# Mutating a nanobody against a methyltransferase-like protein

The target is a methylated-DNA-protein-cysteine methyltransferase-like protein from Gammaproteobacteria, or possibly one domain of it.

Target sequence: MTATFNDQVYSILSQIPAGSVTSYGEIAKLAGYPSHARQVARVLKNLPKDTKLPWHRVLNSRHHIALPIDSPSGQQQRQRLLDEGAQIVGVRVSFPSSSSRLS

The binder is a 123-residue nanobody (VHH), starting from: EVQLVESGGGLVKPGGSLRLSCAASGFNLDYFSMAWFRQAPGKEREFVSAISTSGSTEYADSVKGRFTISRDNAKNSLYLQMNSLRAEDTAVYYCAANHGGIEYLRGFRAFVWGQGTLVTVSS

Structure prediction before any mutation:
């Protein structure tokens, strides 16, 4: 069984705990292709609609929700992060009691 | 590395039981639908059973009432309890995972497949 870039993204994504966030760039780095942040975003965009993978825990390097604020997916991401204890100002996300590491 | 490894296969007499295990590594099983498939010699791989992330289950008609699928997310493992085994259950059994719903697995679309474990039901 051969791991692909997409498979590495799924694996990494499945291991982000609730109350934590990461970035597209950090996932790309962990997948072995540090310059592939856009490709990570494409993988997340193409996830099955009913996926349970925690795509909502992925932000850009500035700690911002990258999805449009008025979009259904952007609102869903916002709500899921709030449910997990995030503080959100505009598009900027923080967790007062957890470690957030973004690149 | 992402892997699924099946175990528990063997030789059993008709009417007997076996429990198959499938251990996942390199990913968290919690987020995936899981399924068992089987392939008899000279035949195409066929669906046996699936279990969703929420615990909903599906079974092929040929195994309904005899096989029970389960998952233990804490042990990152999938199981198949096979009771009342018949000669036609003889096959290599594979586990598979998908990051979407069970319908993807019913269509043989998997994020990862195991290598298989042989079950032989013979007098």
């Amino acid at each position: 069984m051969t791991a692909t870039f997409n498979d590495q993204v799924y694996s990494i994504l499945s291991q982000i705990p609730a109350g934590s966030v990461t970035s597209y760039g950090e996932i790309a780095k962990l997948a072995g292709y540090p310059s592939h942040a856009r490709q990570v975003a494409r993988v997340l965009k193409n996830l099955p609609k009913d996926t349970k993978l925690p795509w909502h825990r992925v932000l850009n390097s500035r700690h911002h929700i990258a999805l449009p604020i008025d979009s259904p997916s952007g609102q869903q991401q916002r709500q899921r992060l709030l449910d997990e204890g995030a503080q959100i100002v505009g598009v900027r996300v923080s967790f007062p009691s957890s470690s957030s590491r973004l690149s | 590395e992402v892997q699924l490894v099946e175990s528990g296969g063997g030789l059993v007499k008709p009417g007997g039981s076996l429990r198959l295990s499938c251990a996942a590594s390199g990913f968290n099983l919690d987020y995936f639908s899981m399924a068992w498939f089987r392939q008899a010699p000279g035949k195409e791989r066929e669906f046996v059973s699936a279990i969703s992330t929420s615990g909903s289950t599906e079974y092929a008609d040929s195994v309904k009432g005899r096989f029970t699928i389960s998952r233990d997310n804490a042990k990152n493992s999938l199981y198949l309890q096979m009771n009342s085994l018949r000669a036609e259950d003889t096959a290599v059994y594979y586990c598979a995972a998908n990051h979407g719903g069970i319908e993807y697995l019913r269509g043989f679309r998997a994020f990862v497949w195991g290598q298989g474990t042989l079950v032989t039901v013979s007098s």

The target site combines helical residues, including D7, Y10, S11 and S14, with a loop carrying P48, D50, T51, K52, L53, P54 and R57. The nanobody meets it mainly through its CDR1 and CDR3 loops. Numbering is sequential along each chain and follows no antibody scheme.

Nothing here is measured: all structures and outcomes are computed predictions. Each mutant is made from and compared with the parent, the best design so far. All mutations are in the binder.

## Y104P

What is Y104P likely to do to binding?

Prediction: Likely diminish it. In the parent, Y104 of CDR3 rests against target P48, and with proline the binder cannot be placed reliably. Aromatic rings stack well on proline, so losing the tyrosine may matter, as may constraining the backbone.

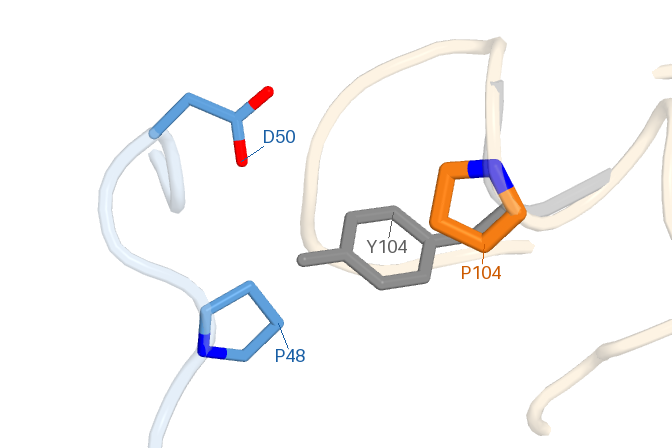
Y104P overlaid on the parent's pose near target P48 and D50, with the old side chain gray, the new one orange and target residues blue. In every panel, a dashed line is a polar contact in that particular model; the text follows the consensus of the predictions, so the two can differ.

## D30G

Suppose you are considering ordering D30G. Does it bind better or worse than the parent?

Prediction: Neither, it is about the same. This CDR1 position makes no lasting target contact as aspartate or glycine. Elsewhere, binder V112 loses touch with target M1 at no apparent cost. The parent is kept.

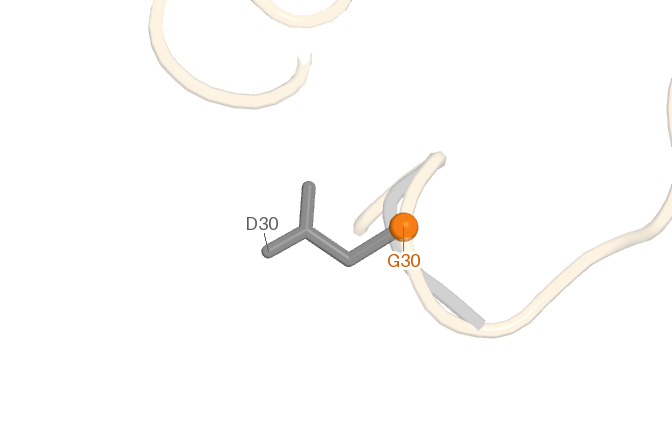
D30G, with no target residue close enough to draw.

## F111L

Does F111L bind more tightly than the parent?

Prediction: No, less tightly. F111 in CDR3 lies against D7 and Y10 of the target helix, while the mutant's placement is uncertain. Leucine is hydrophobic too, but probably cannot replace a broad ring beside the target's tyrosine.

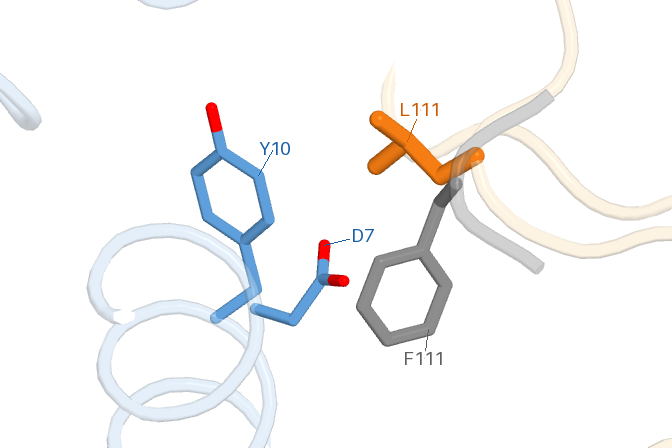
F111L beside target D7 and Y10.

## D30K

Judge D30K: does binding drop?

Prediction: No, it climbs. Like aspartate, lysine at this CDR1 position has no steady partner. Binder F27 and V112 also lose their respective contacts with target S11 and M1, so contacts do not explain the gain. Since glycine makes little difference, adding positive charge may matter more than removing negative charge. The D30K mutant becomes the parent.

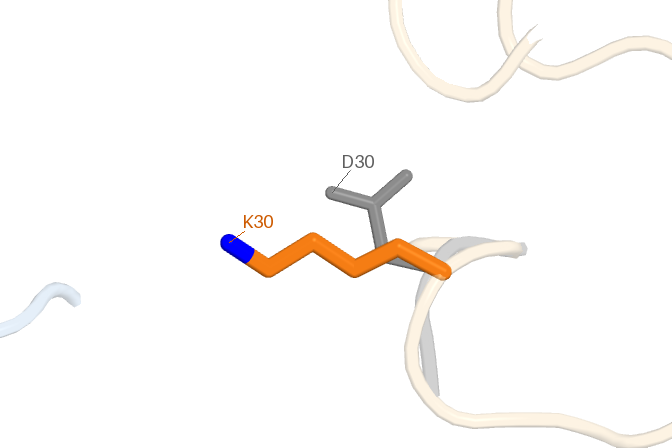
D30K, with no target residue within drawing range.

## H99L

Would you regret ordering H99L, as far as binding goes?

Prediction: Probably; binding gets much worse. In the parent, H99 of CDR3 nestles among target Y10, P48 and L53, with a hydrogen bond to Y10 and a backbone hydrogen bond to T51. The mutant has no dependable pose. Leucine lacks the flat ring and polar nitrogens that seem to suit this spot.

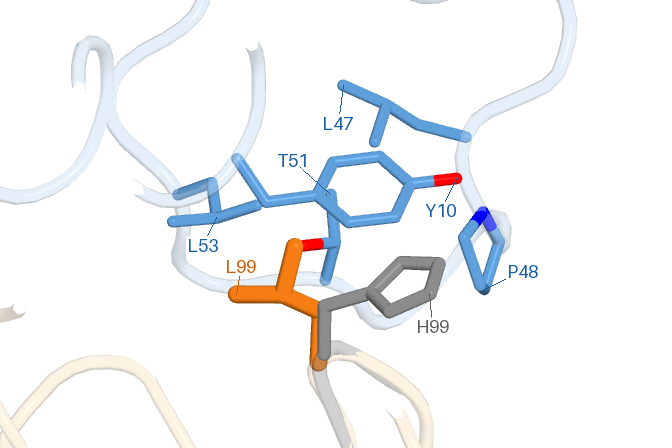
H99L overlaid on the parent's pose among target Y10, P48, T51 and L53.

## Y104F

What effect is Y104F likely to have on binding?

Prediction: Likely a weakening. Phenylalanine keeps the CDR3 contact with target P48, and binder F111 gains one with target S11, so the contacts leave the decline unexplained. Tyrosine's hydroxyl appears to contribute, even without an identified hydrogen bond.

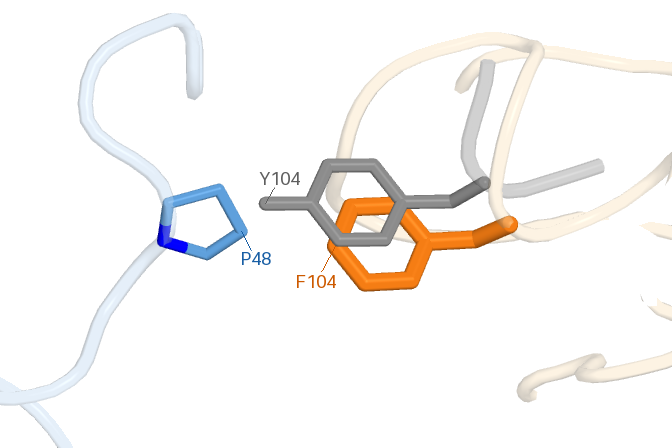
Y104F beside target P48.

## Y104L

If you order Y104L, should you expect better or worse binding than the parent's?

Prediction: Worse; binding drops sharply. With leucine replacing the ring that lies on target P48, no clear binding arrangement emerges. Hydrophobicity alone seems insufficient, perhaps because a branched side chain fits poorly against the proline.

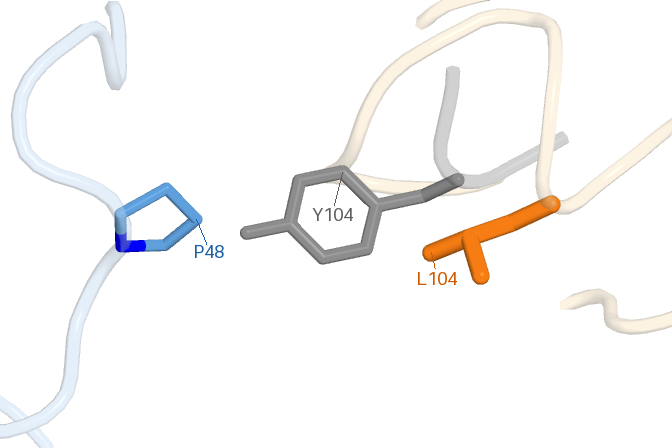
Y104L next to target P48.

## Y31E

Does Y31E hold the target more tightly than the parent does?

Prediction: No, far less tightly. In the parent, Y31 of CDR1 fits against target S14, K52, L53 and P54 and hydrogen-bonds to R57, bridging helix and loop. The mutant cannot be positioned with confidence. Glutamate could in principle pair with that arginine, but probably cannot make up for the ring's packing.

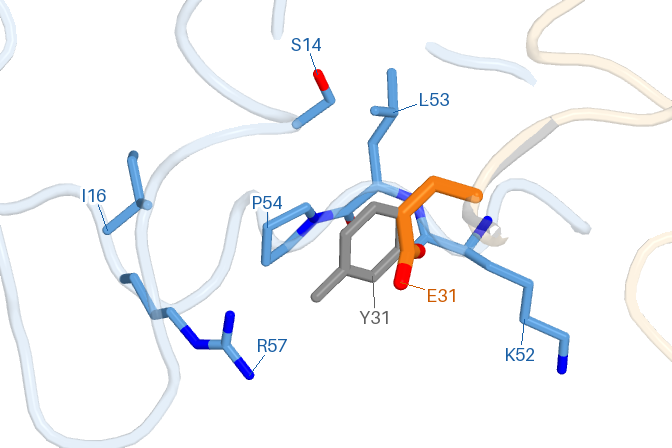
Y31E overlaid on the parent's pose among target S14, K52, L53, P54 and R57.

## H99Y

Consider H99Y: does binding fall?

Prediction: Yes, it falls steeply. Histidine's fit among target Y10, P48 and L53 gives way to an uncertain complex. Tyrosine is aromatic and can hydrogen-bond, but it may be too long, with its polar group in an unsuitable place.

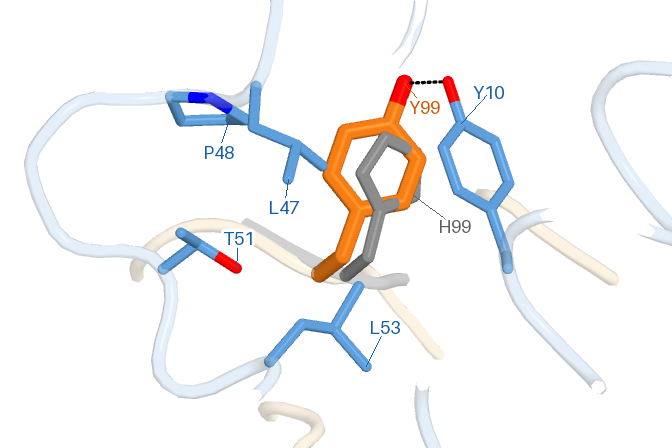
H99Y among target Y10, P48, T51 and L53.

## Y104D

Is Y104D an order you would regret?

Prediction: Probably; binding becomes far weaker. The ring against target P48 is gone, and the mutant finds no convincing pose. Aspartate offers little packing surface, and it may add repulsion where binder E103 already sits near target D50.

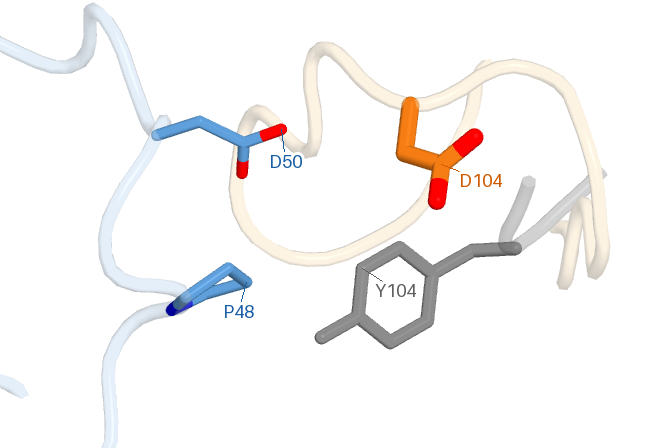
Y104D overlaid on the parent's pose near target P48 and D50.

## G101H

How is G101H likely to change binding?

Prediction: Likely diminish it greatly. G101 in CDR3 makes a backbone hydrogen bond to target D50, and with histidine the binder's position becomes doubtful. Glycine may allow a turn or a close approach that a side chain hinders.

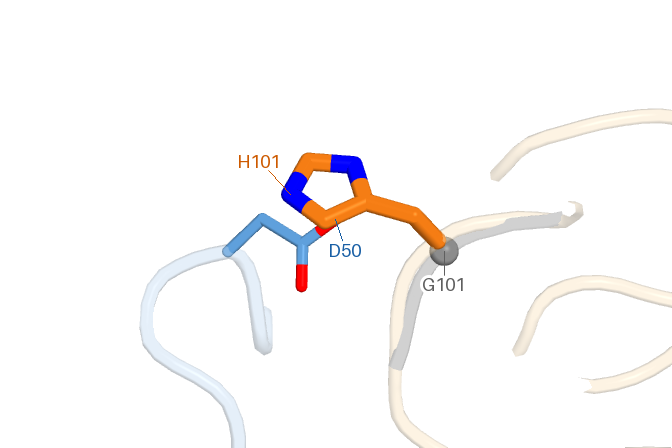
G101H overlaid on the parent's pose beside target D50.

## N28S

You are deciding whether to order N28S. Does it bind better or worse than the parent?

Prediction: Worse, by a wide margin. N28 in CDR1 sits against target S14 and makes a backbone hydrogen bond with it, whereas the mutant has no reliable placement. Serine is also polar, but may be too short to preserve the packing or the local loop shape.

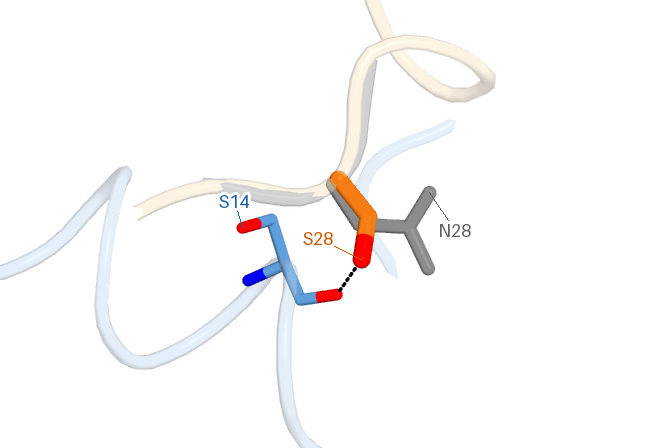
N28S beside target S14.

## Y31K

Is Y31K a tighter binder than the parent?

Prediction: No, a much weaker one. Tyrosine spans target S14 and the K52 to P54 stretch, while lysine yields no trustworthy pose. Repulsion from target K52 and R57 is possible, but both charges fare badly here, which points to the lost tyrosine as the shared cause.

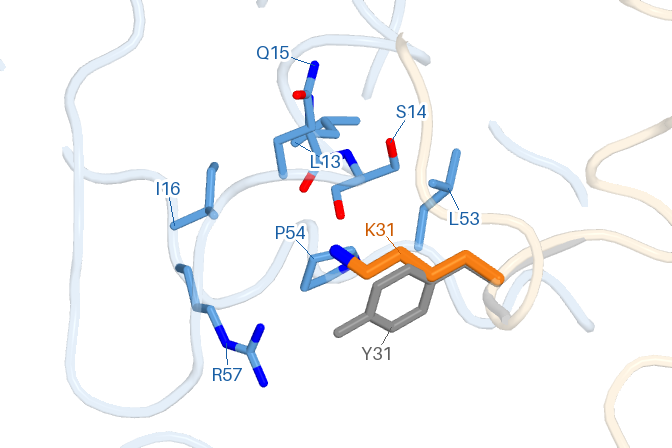
Y31K overlaid on the parent's pose near target S14, L53, P54 and R57.

## H99T

Assess H99T: does binding decline?

Prediction: Yes, it declines heavily. The mutant's pose is unresolved. Threonine can hydrogen-bond, but is probably too small to reach across target Y10, P48 and L53 as histidine does.

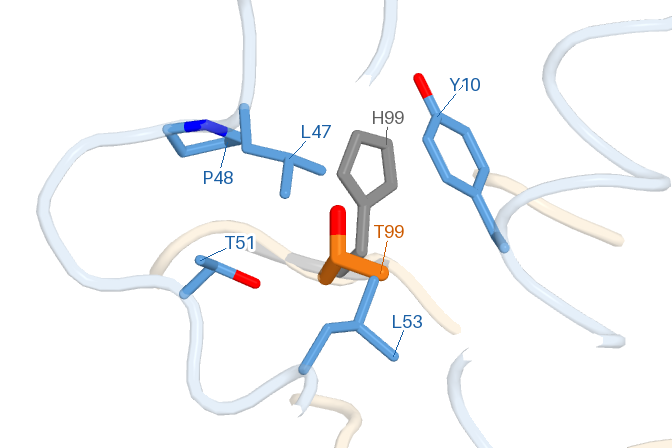
H99T overlaid on the parent's pose near target Y10, P48, T51 and L53.

## H99F

For binding, would you be sorry to have ordered H99F?

Prediction: Probably; binding gets far worse. Phenylalanine keeps a flat ring but cannot make histidine's hydrogen bond to target Y10, and no well-defined complex results. Together with leucine, tyrosine and threonine, it suggests that this position needs both compact ring shape and polarity.

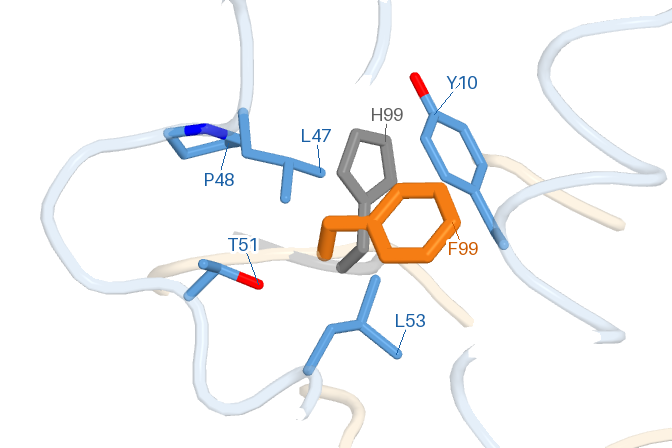
H99F overlaid on the parent's pose beside target Y10, P48, T51 and L53.

## N98H

What is N98H likely to do to binding?

Prediction: Likely enhance it greatly. N98 in CDR3 has no persistent target contact, and histidine only grazes target P48. So light a touch hardly explains the gain, though the ring might help shape the loop carrying binder H99. N98H is carried forward with D30K in the new parent.

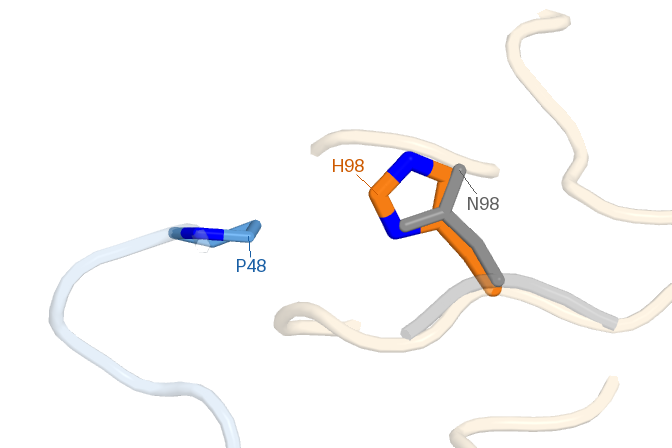
N98H near target P48.

## F111V

Suppose you order F111V. Does it bind better or worse than the parent?

Prediction: Worse; binding drops a long way. Without the ring against target D7 and Y10, the binder's placement is unclear. Valine, like leucine, probably covers too little of the helix, although the two mutants have different parents and are not directly comparable.

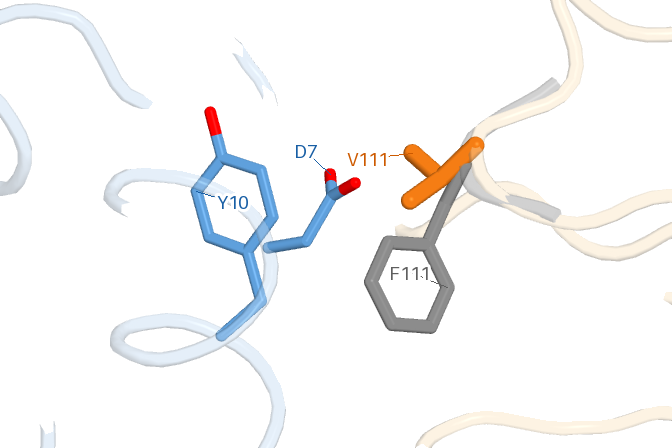
F111V overlaid on the parent's pose beside target D7 and Y10.

## Y31N

Does Y31N bind more tightly than the parent?

Prediction: No, much less tightly. Tyrosine's packing between helix and loop and its hydrogen bond to target R57 give way to an ill-defined pose. Asparagine is neutral and can hydrogen-bond, which strengthens the inference that the large ring is needed.

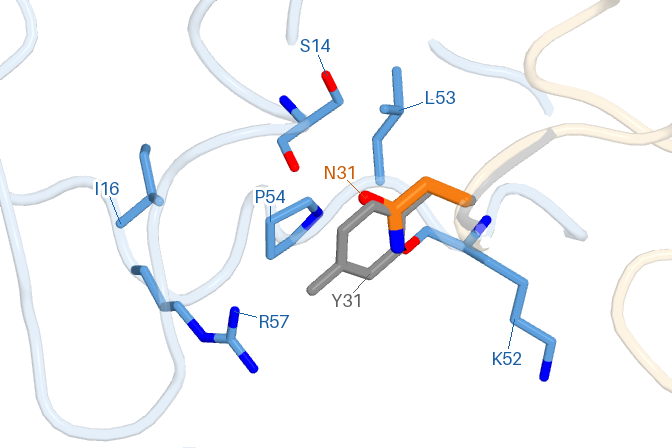
Y31N among target S14, K52, L53, P54 and R57.

## G101R

Judge G101R: does binding drop?

Prediction: Yes, it drops. Arginine keeps glycine's backbone hydrogen bond to target D50 and adds packing and a salt bridge with it, while binder E103 no longer sits near that like charge. These changes look favorable and do not explain the result. As with histidine, replacing glycine may strain CDR3.

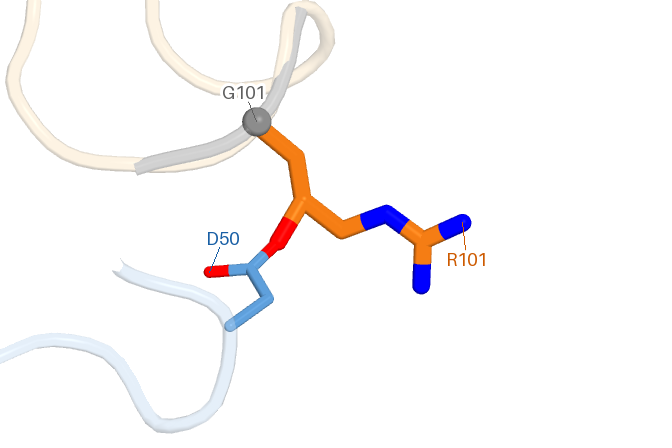
G101R beside target D50.

## The resulting design

The best design carries D30K and N98H. It is predicted to bind far better than the starting nanobody, with moderate confidence in the modelled interface.

Final sequence: EVQLVESGGGLVKPGGSLRLSCAASGFNLKYFSMAWFRQAPGKEREFVSAISTSGSTEYADSVKGRFTISRDNAKNSLYLQMNSLRAEDTAVYYCAAHHGGIEYLRGFRAFVWGQGTLVTVSS

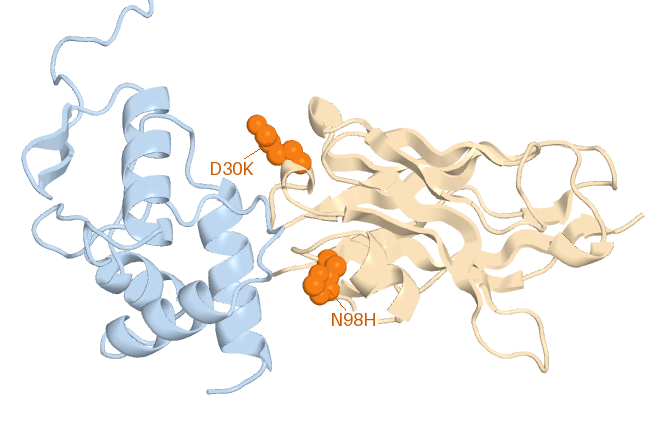
The whole final complex, with the target pale blue, the binder pale orange and the side chains from D30K and N98H as orange spheres.

## What this target wants from a binder

The predictions favor an interface carried by rings: binder Y31 between target S14 and the loop around L53, F111 against target D7 and Y10, and Y104, hydroxyl included, on target P48. At binder position 99 they favor compact, polar histidine among target Y10, P48 and L53. They also favor keeping binder N28 and G101, which make backbone hydrogen bonds to target S14 and D50 respectively.

The predicted gains come from lysine at binder position 30 and histidine at 98, both with little or no direct contact. The changes to avoid, on these predictions, are trading the contact rings for aliphatic, charged or small polar side chains, treating one ring as equivalent to another, shortening N28, and adding bulk at G101, even when it brings a salt bridge.